Client: A phenylalanine sits beside a methionine in a loop of my target, an EfeO-type cupredoxin-like domain-containing protein from Sphingomonadales. How does my 63-residue minibinder meet it?

Target: MARGTLLLMAAGLALLPPSSTFGAASIAYAAAPKVHTVVMDKMKFGPVPKNIRAGDTILWVNRDMFRHTATARDKSFNIDLPAGKSGKTVIRKSGKIPFYCIFHPGMKGQLVVAK

Starting binder: QEDEMFQQHFDEFMEFLRNNKVSAEKARKAMELLVKAYPGADPRLVRRNLRLLEELLREKAAQ

Modelled complex:
Amino acid sequence: MARGTLLLMAAGLALLPPSSTFGAASIAYAAAPKVHTVVMDKMKFGPVPKNIRAGDTILWVNRDMFRHTATARDKSFNIDLPAGKSGKTVIRKSGKIPFYCIFHPGMKGQLVVAK
Amino acid sequence: QEDEMFQQHFDEFMEFLRNNKVSAEKARKAMELLVKAYPGADPRLVRRNLRLLEELLREKAAQ
Repeated sequence: MARGTLLLMAAGLALLPPSSTFGAASIAYAAAPKVHTVVMDKMKFGPVPKNIRAGDTILWVNRDMFRHTATARDKSFNIDLPAGKSGKTVIRKSGKIPFYCIFHPGMKGQLVVAK
Repeated sequence: QEDEMFQQHFDEFMEFLRNNKVSAEKARKAMELLVKAYPGADPRLVRRNLRLLEELLREKAAQ
């Protein structure tokens, strides 16, 4: 009885790929940091992407006709963009990060950053 | 207080309009938002800047 069942389990282990395919799986595992875009227009921050991870980059795009900042309330980032300019912030902390424009305090948003 | 900040942003806005193609409708809406952002600005300063904006928009429309 242990005779046939045990052989089937052993056969499953013998199907593991040789070392040559191991390197390909390792390459697919390495995910590069992502770039996420947040637009500033009409005295507002546009939609904030939902899939931000620590180590990712935010590309802030000021499409408005006014100077804006994106300033984290915890001071973890501050980027100052003249009208029509863009800039990048690397996000290093996970969690909820409220942010606002220093010049227009009603202009605010929140990053939600996974580990 | 607010007059200096309002004027600085208005001057930068006017320079942006001189250097870029923006519809008169979009420019007027943007000015409305700027005025609302500075409710303590001197009304005489606001009226002067509104006149300057409309003159620029008329000049651009004539080109």

Consultant: Every structure and binding outcome discussed here is computed rather than measured. That pair is the target's F66 and M65. Binder F13 and A30 rest against both, L34 against F66, and V22 against M65. Binder F16 touches target M65 and A83, binder H9 meets target F103, and binder L33 lies against target K42 and M43.

Client: What does A30I+L34K do in helix 2?

Consultant: It is strongly disfavored by the calculation. Both original residues touch target F66, and the variant cannot be placed reliably on the target. Isoleucine may crowd the site, or lysine may bring charge onto a nonpolar surface, but this trial cannot separate the two.

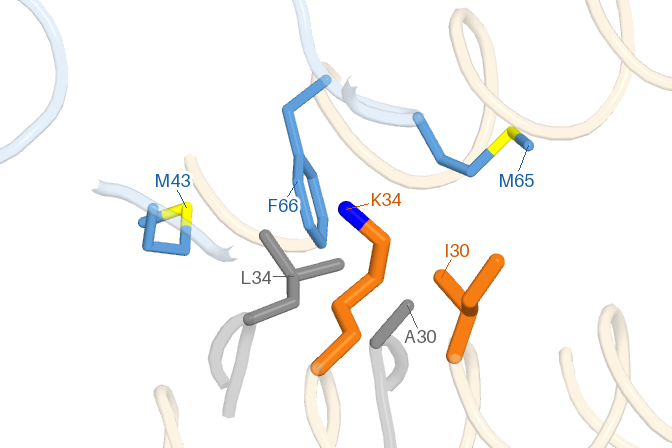
A30I+L34K near target M43, M65 and F66, with old side chains gray, new ones orange and target residues blue. These views use one predicted model apiece and draw its polar contacts as dashes; the discussion ignores those that don't recur across predictions.

Client: And A27L, in the same helix?

Consultant: That is predicted to diminish binding. The alanine only grazes target M65, and with leucine no dependable binding arrangement emerges. There may be too little room for a larger side chain.

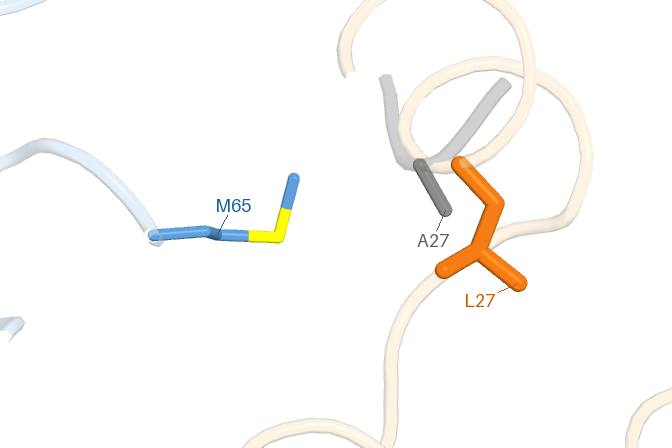
A27L beside target M65.

Client: What about V22I, in the binder's loop?

Consultant: The prediction hardly moves. Both branched, nonpolar side chains lean on target M65, so the extra carbon apparently adds little.

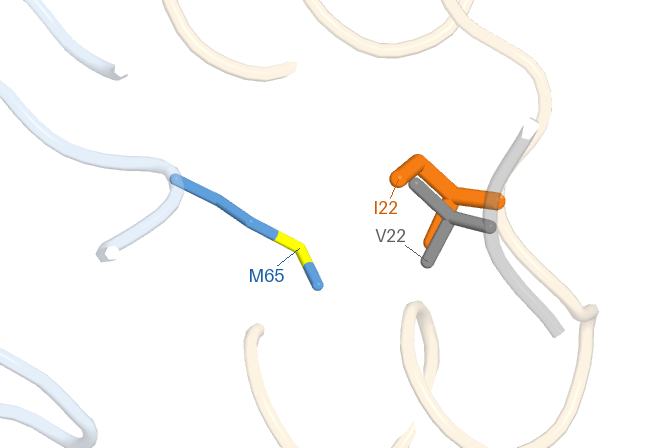
V22I beside target M65.

Client: Does E2D in helix 1 matter?

Consultant: Predicted binding stays about level. Neither acidic residue keeps contact with the target. Elsewhere, binder M5 picks up target F103, while binder L33 loses target M43.

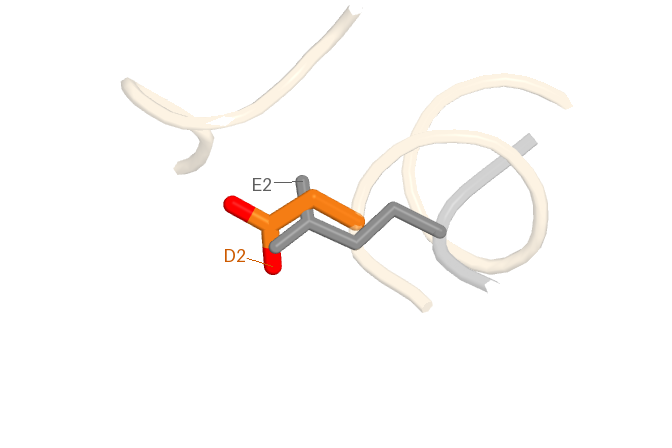
E2D, with no target residue near enough to draw.

Client: How does A37V fare in helix 2?

Consultant: The calculation is indifferent to it. Valine settles against target M43 and H104, which alanine only brushes, and binder M5 gains target F103. The added contact brings no evident advantage, so the starting design remains the current lead.

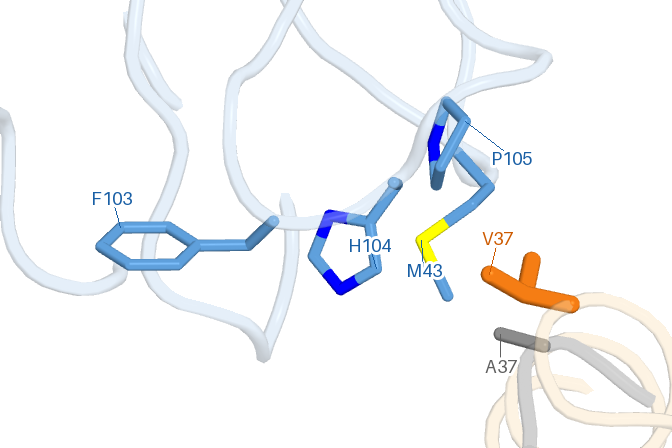
A37V among target M43, F103, H104 and P105.

Client: What of K29E+L52A, in helices 2 and 3?

Consultant: This pair is favored by the calculation and becomes the current lead. Neither position holds a target contact before or after, but binder E12 gains a salt bridge to target R67. The charge reversal or the smaller side chain may act indirectly, and neither can be credited alone.

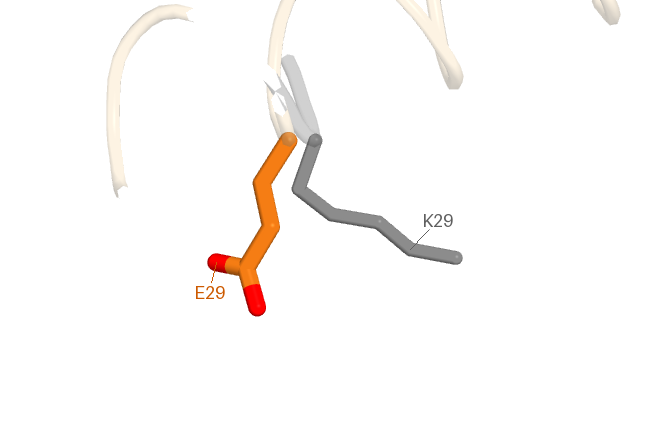
K29E, with no target residue close enough to show.

Client: With those carried forward, what does L33V do in helix 2?

Consultant: It is predicted to diminish binding. In the current lead, leucine touches target K42, whereas valine touches target M43 instead. The shorter side chain may not reach the lysine, and valine also suits helices less well.

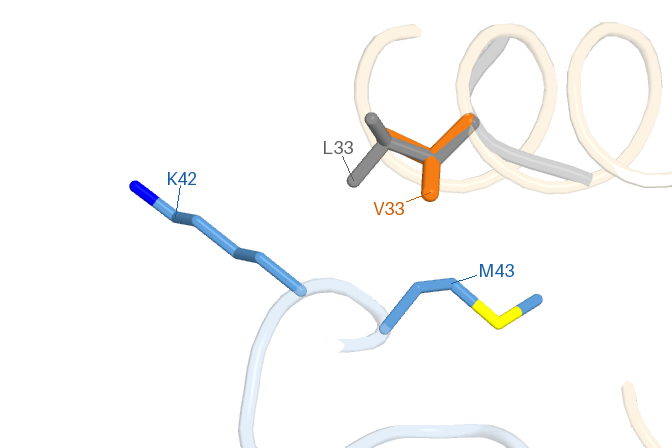
L33V beside target K42 and M43.

Client: And A30G+L33F?

Consultant: The calculation disfavors the combination. Phenylalanine keeps target K42 and adds M43, but glycine scarcely reaches target M65 and F66, where alanine sits snugly. Losing that methyl group could cost both packing and helix stability, though the phenylalanine may share the blame.

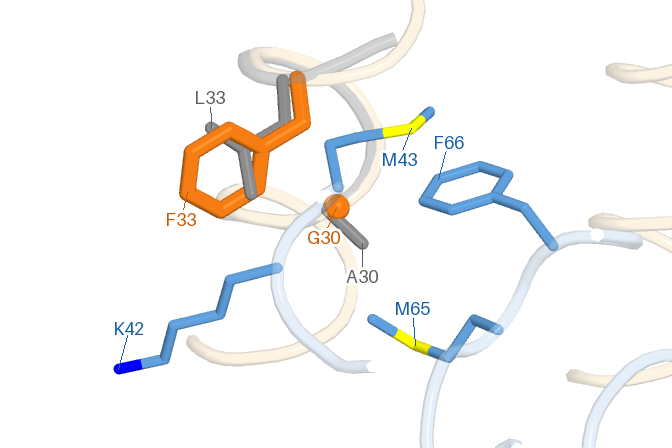
A30G+L33F with target K42, M43, M65 and F66.

Client: What happens with V22M+L33W?

Consultant: Together they are predicted to diminish binding sharply. The original residues touch target M65 and K42 respectively, and the variant has no trustworthy placement. Both replacements add bulk, so crowding at either site is plausible.

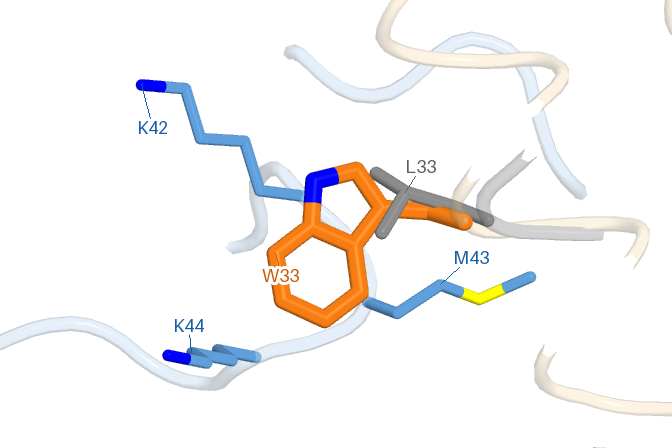
L33W near target K42, M43 and K44.

Client: How about A30S alone?

Consultant: Serine is disfavored by the calculation. It retains target F66 but loses M65, which binder K26 now touches. A hydroxyl probably suits this nonpolar patch less well than alanine's plain methyl group.

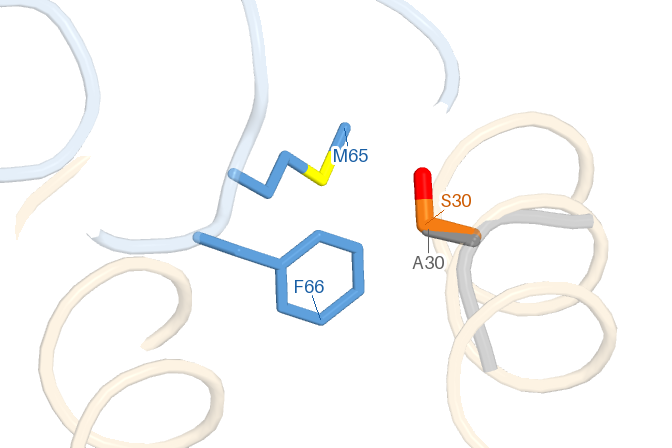
A30S beside target M65 and F66.

Client: And L34M, one helical turn along?

Consultant: The replacement is predicted to diminish binding. Leucine in the current lead spans target M43 and F66, while methionine keeps only F66. Both are hydrophobic, which suggests that leucine's branched shape matters.

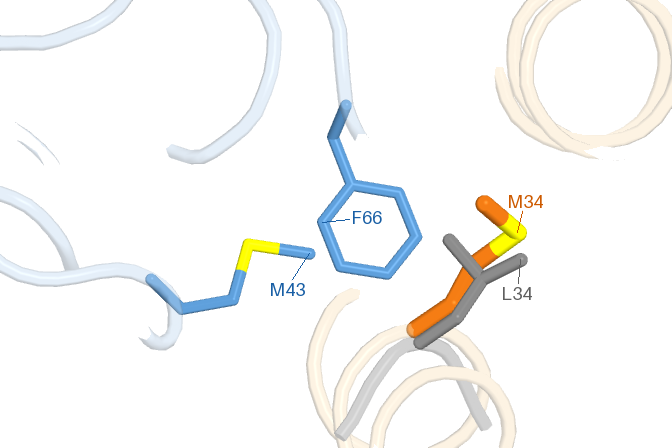
L34M beside target M43 and F66.

Client: What comes of F13D+Y38L, in helix 1 and a loop?

Consultant: The calculation heavily disfavors it and yields no reliable complex. In the current lead, binder F13 covers target M65 and F66, while binder Y38 rests on target H104 and hydrogen-bonds to the backbone of target F103. Aspartate would put charge against nonpolar groups, and leucine's side chain cannot hydrogen-bond. Either could account for the loss.

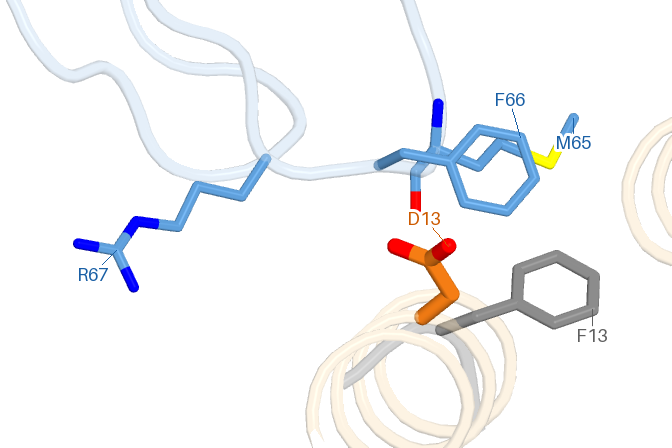
F13D laid onto the earlier design's pose, near target M65, F66 and R67.

Client: What about F13L by itself?

Consultant: It is predicted to diminish binding. Leucine still touches target M65 and F66, but binder E12 loses its salt bridge to target R67. An aromatic ring probably fits against the methionine and phenylalanine more fully than leucine does.

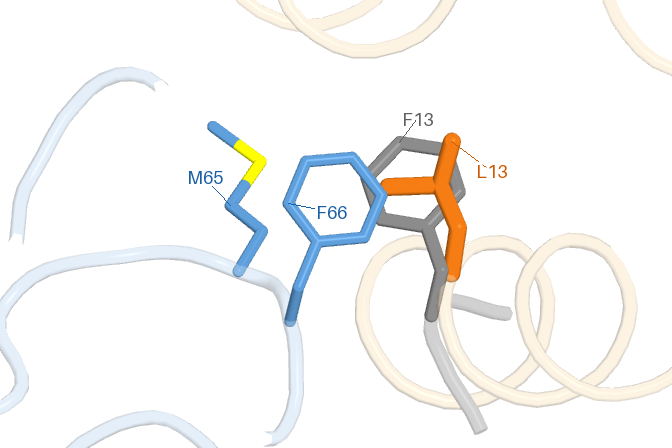
F13L beside target M65 and F66.

Client: How does L33R fare?

Consultant: Arginine is predicted to boost binding, and it joins the current lead. It keeps target K42 and adds M43, although the salt bridge from binder E12 to target R67 disappears. Arginine beside lysine might seem unpromising, but its long hydrocarbon stem may supply packing while the charged tip stays in water.

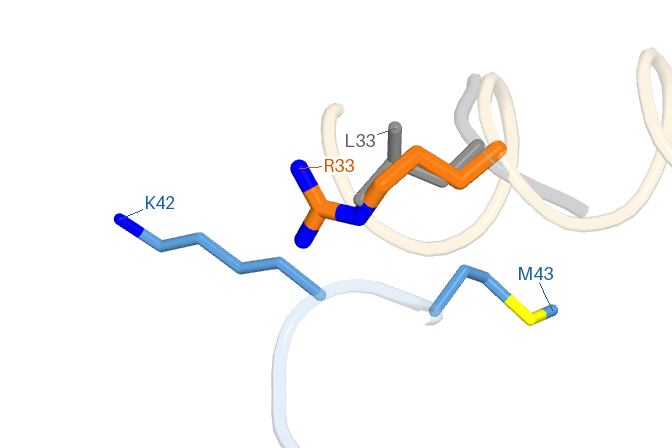
L33R beside target K42 and M43.

Client: From there, what does F13V+R33A do?

Consultant: It is strongly disfavored by the calculation. Binder F13 touches target M65 and F66, and binder R33 touches target K42 and M43. With both shortened, the binder's position becomes uncertain. Lost packing is a likely cause, with each replacement's share unknown.

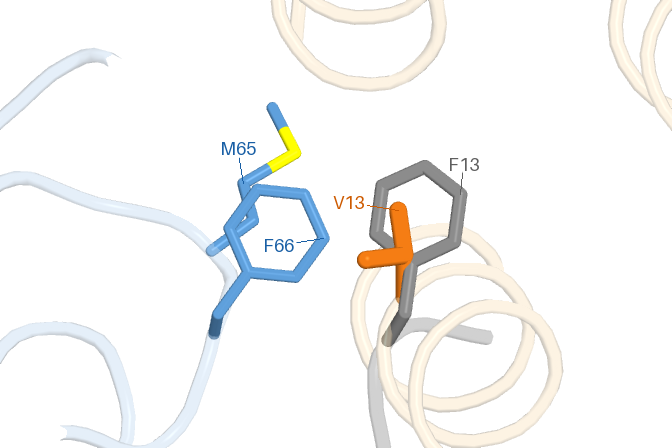
F13V near target M65 and F66.

Client: And H9Q, in helix 1?

Consultant: The calculation favors it, so this variant becomes the current lead. Glutamine preserves histidine's contact with target F103 and adds a hydrogen bond to target H104. Binder E12 also regains its salt bridge to target R67. The flexible amide may reach a partner that the rigid ring cannot.

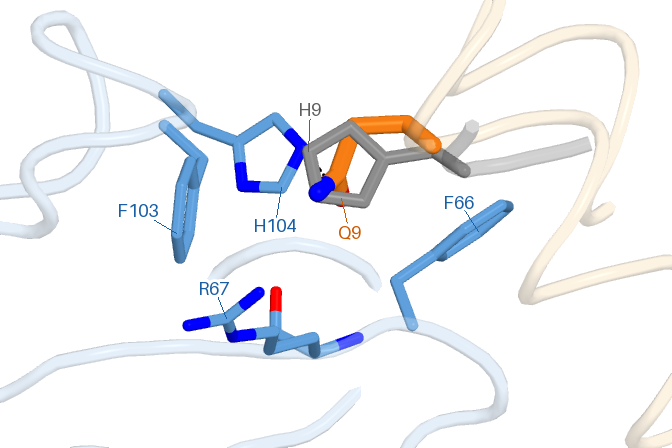
H9Q among target F66, R67, F103 and H104.

Client: What does L50R do in helix 3?

Consultant: Predicted binding is essentially unchanged, and the replacement is not kept. Neither side chain has a lasting target contact. Elsewhere, the positive charges of binder R33 and target K42 come close, with no clear net effect.

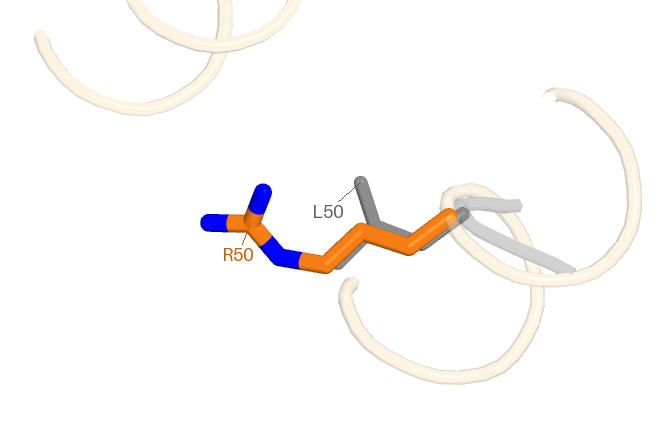
L50R, with no target residue within drawing range.

Client: And Q9E?

Consultant: The calculation rates it about even, so glutamine stays. Glutamate keeps the hydrogen bond to target H104 and lies against F66 and H104 instead of F103. Binder M5, E12 and L34 lose their contacts with target F103, R67 and M43 respectively. The preserved hydrogen bond may explain why the design holds up.

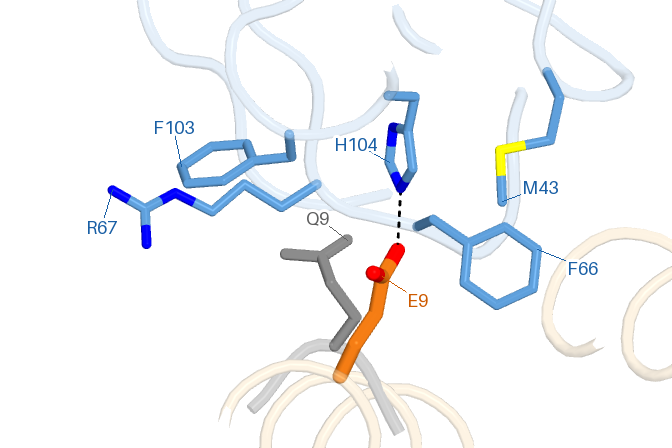
Q9E among target M43, F66, R67, F103 and H104.

Client: Which design comes out best overall?

Consultant: The one carrying H9Q+K29E+L33R+L52A. The calculation favors it by a wide margin over the start and models its interface with confidence.

Final binder: QEDEMFQQQFDEFMEFLRNNKVSAEKAREAMERLVKAYPGADPRLVRRNLRALEELLREKAAQ

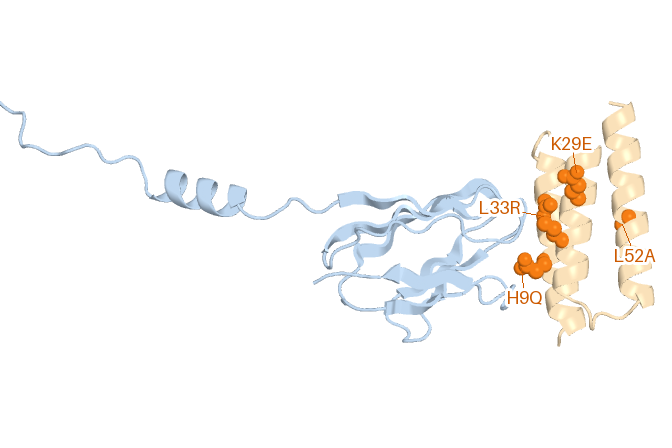
The final complex, with the target pale blue, the binder pale orange and side chains that differ from the start as orange spheres.

Client: So what does this target want from a binder?

Consultant: The predictions favor a closely fitted nonpolar surface over target M65 and F66. On the binder, that means an aromatic F13, a small A30 and a branched L34, which also reaches target M43. Binder F16 and V22 complete the cover of target M65, and isoleucine serves about equally at 22.

Around that patch, they favor a long arginine at binder position 33 against target K42 and M43, and glutamine or glutamate at position 9 to hydrogen-bond with target H104. Binder Y38 bonds to the backbone of target F103, though its contribution is never isolated, and K29E+L52A is supported only as a pair. The salt bridge from binder E12 to target R67 appears dispensable.

The predictions argue against leucine at binder positions 13 or 27, serine at 30, valine at 33 and methionine at 34. The steepest predicted losses come from paired replacements that add charge or bulk to the packed surface, or strip large side chains from it.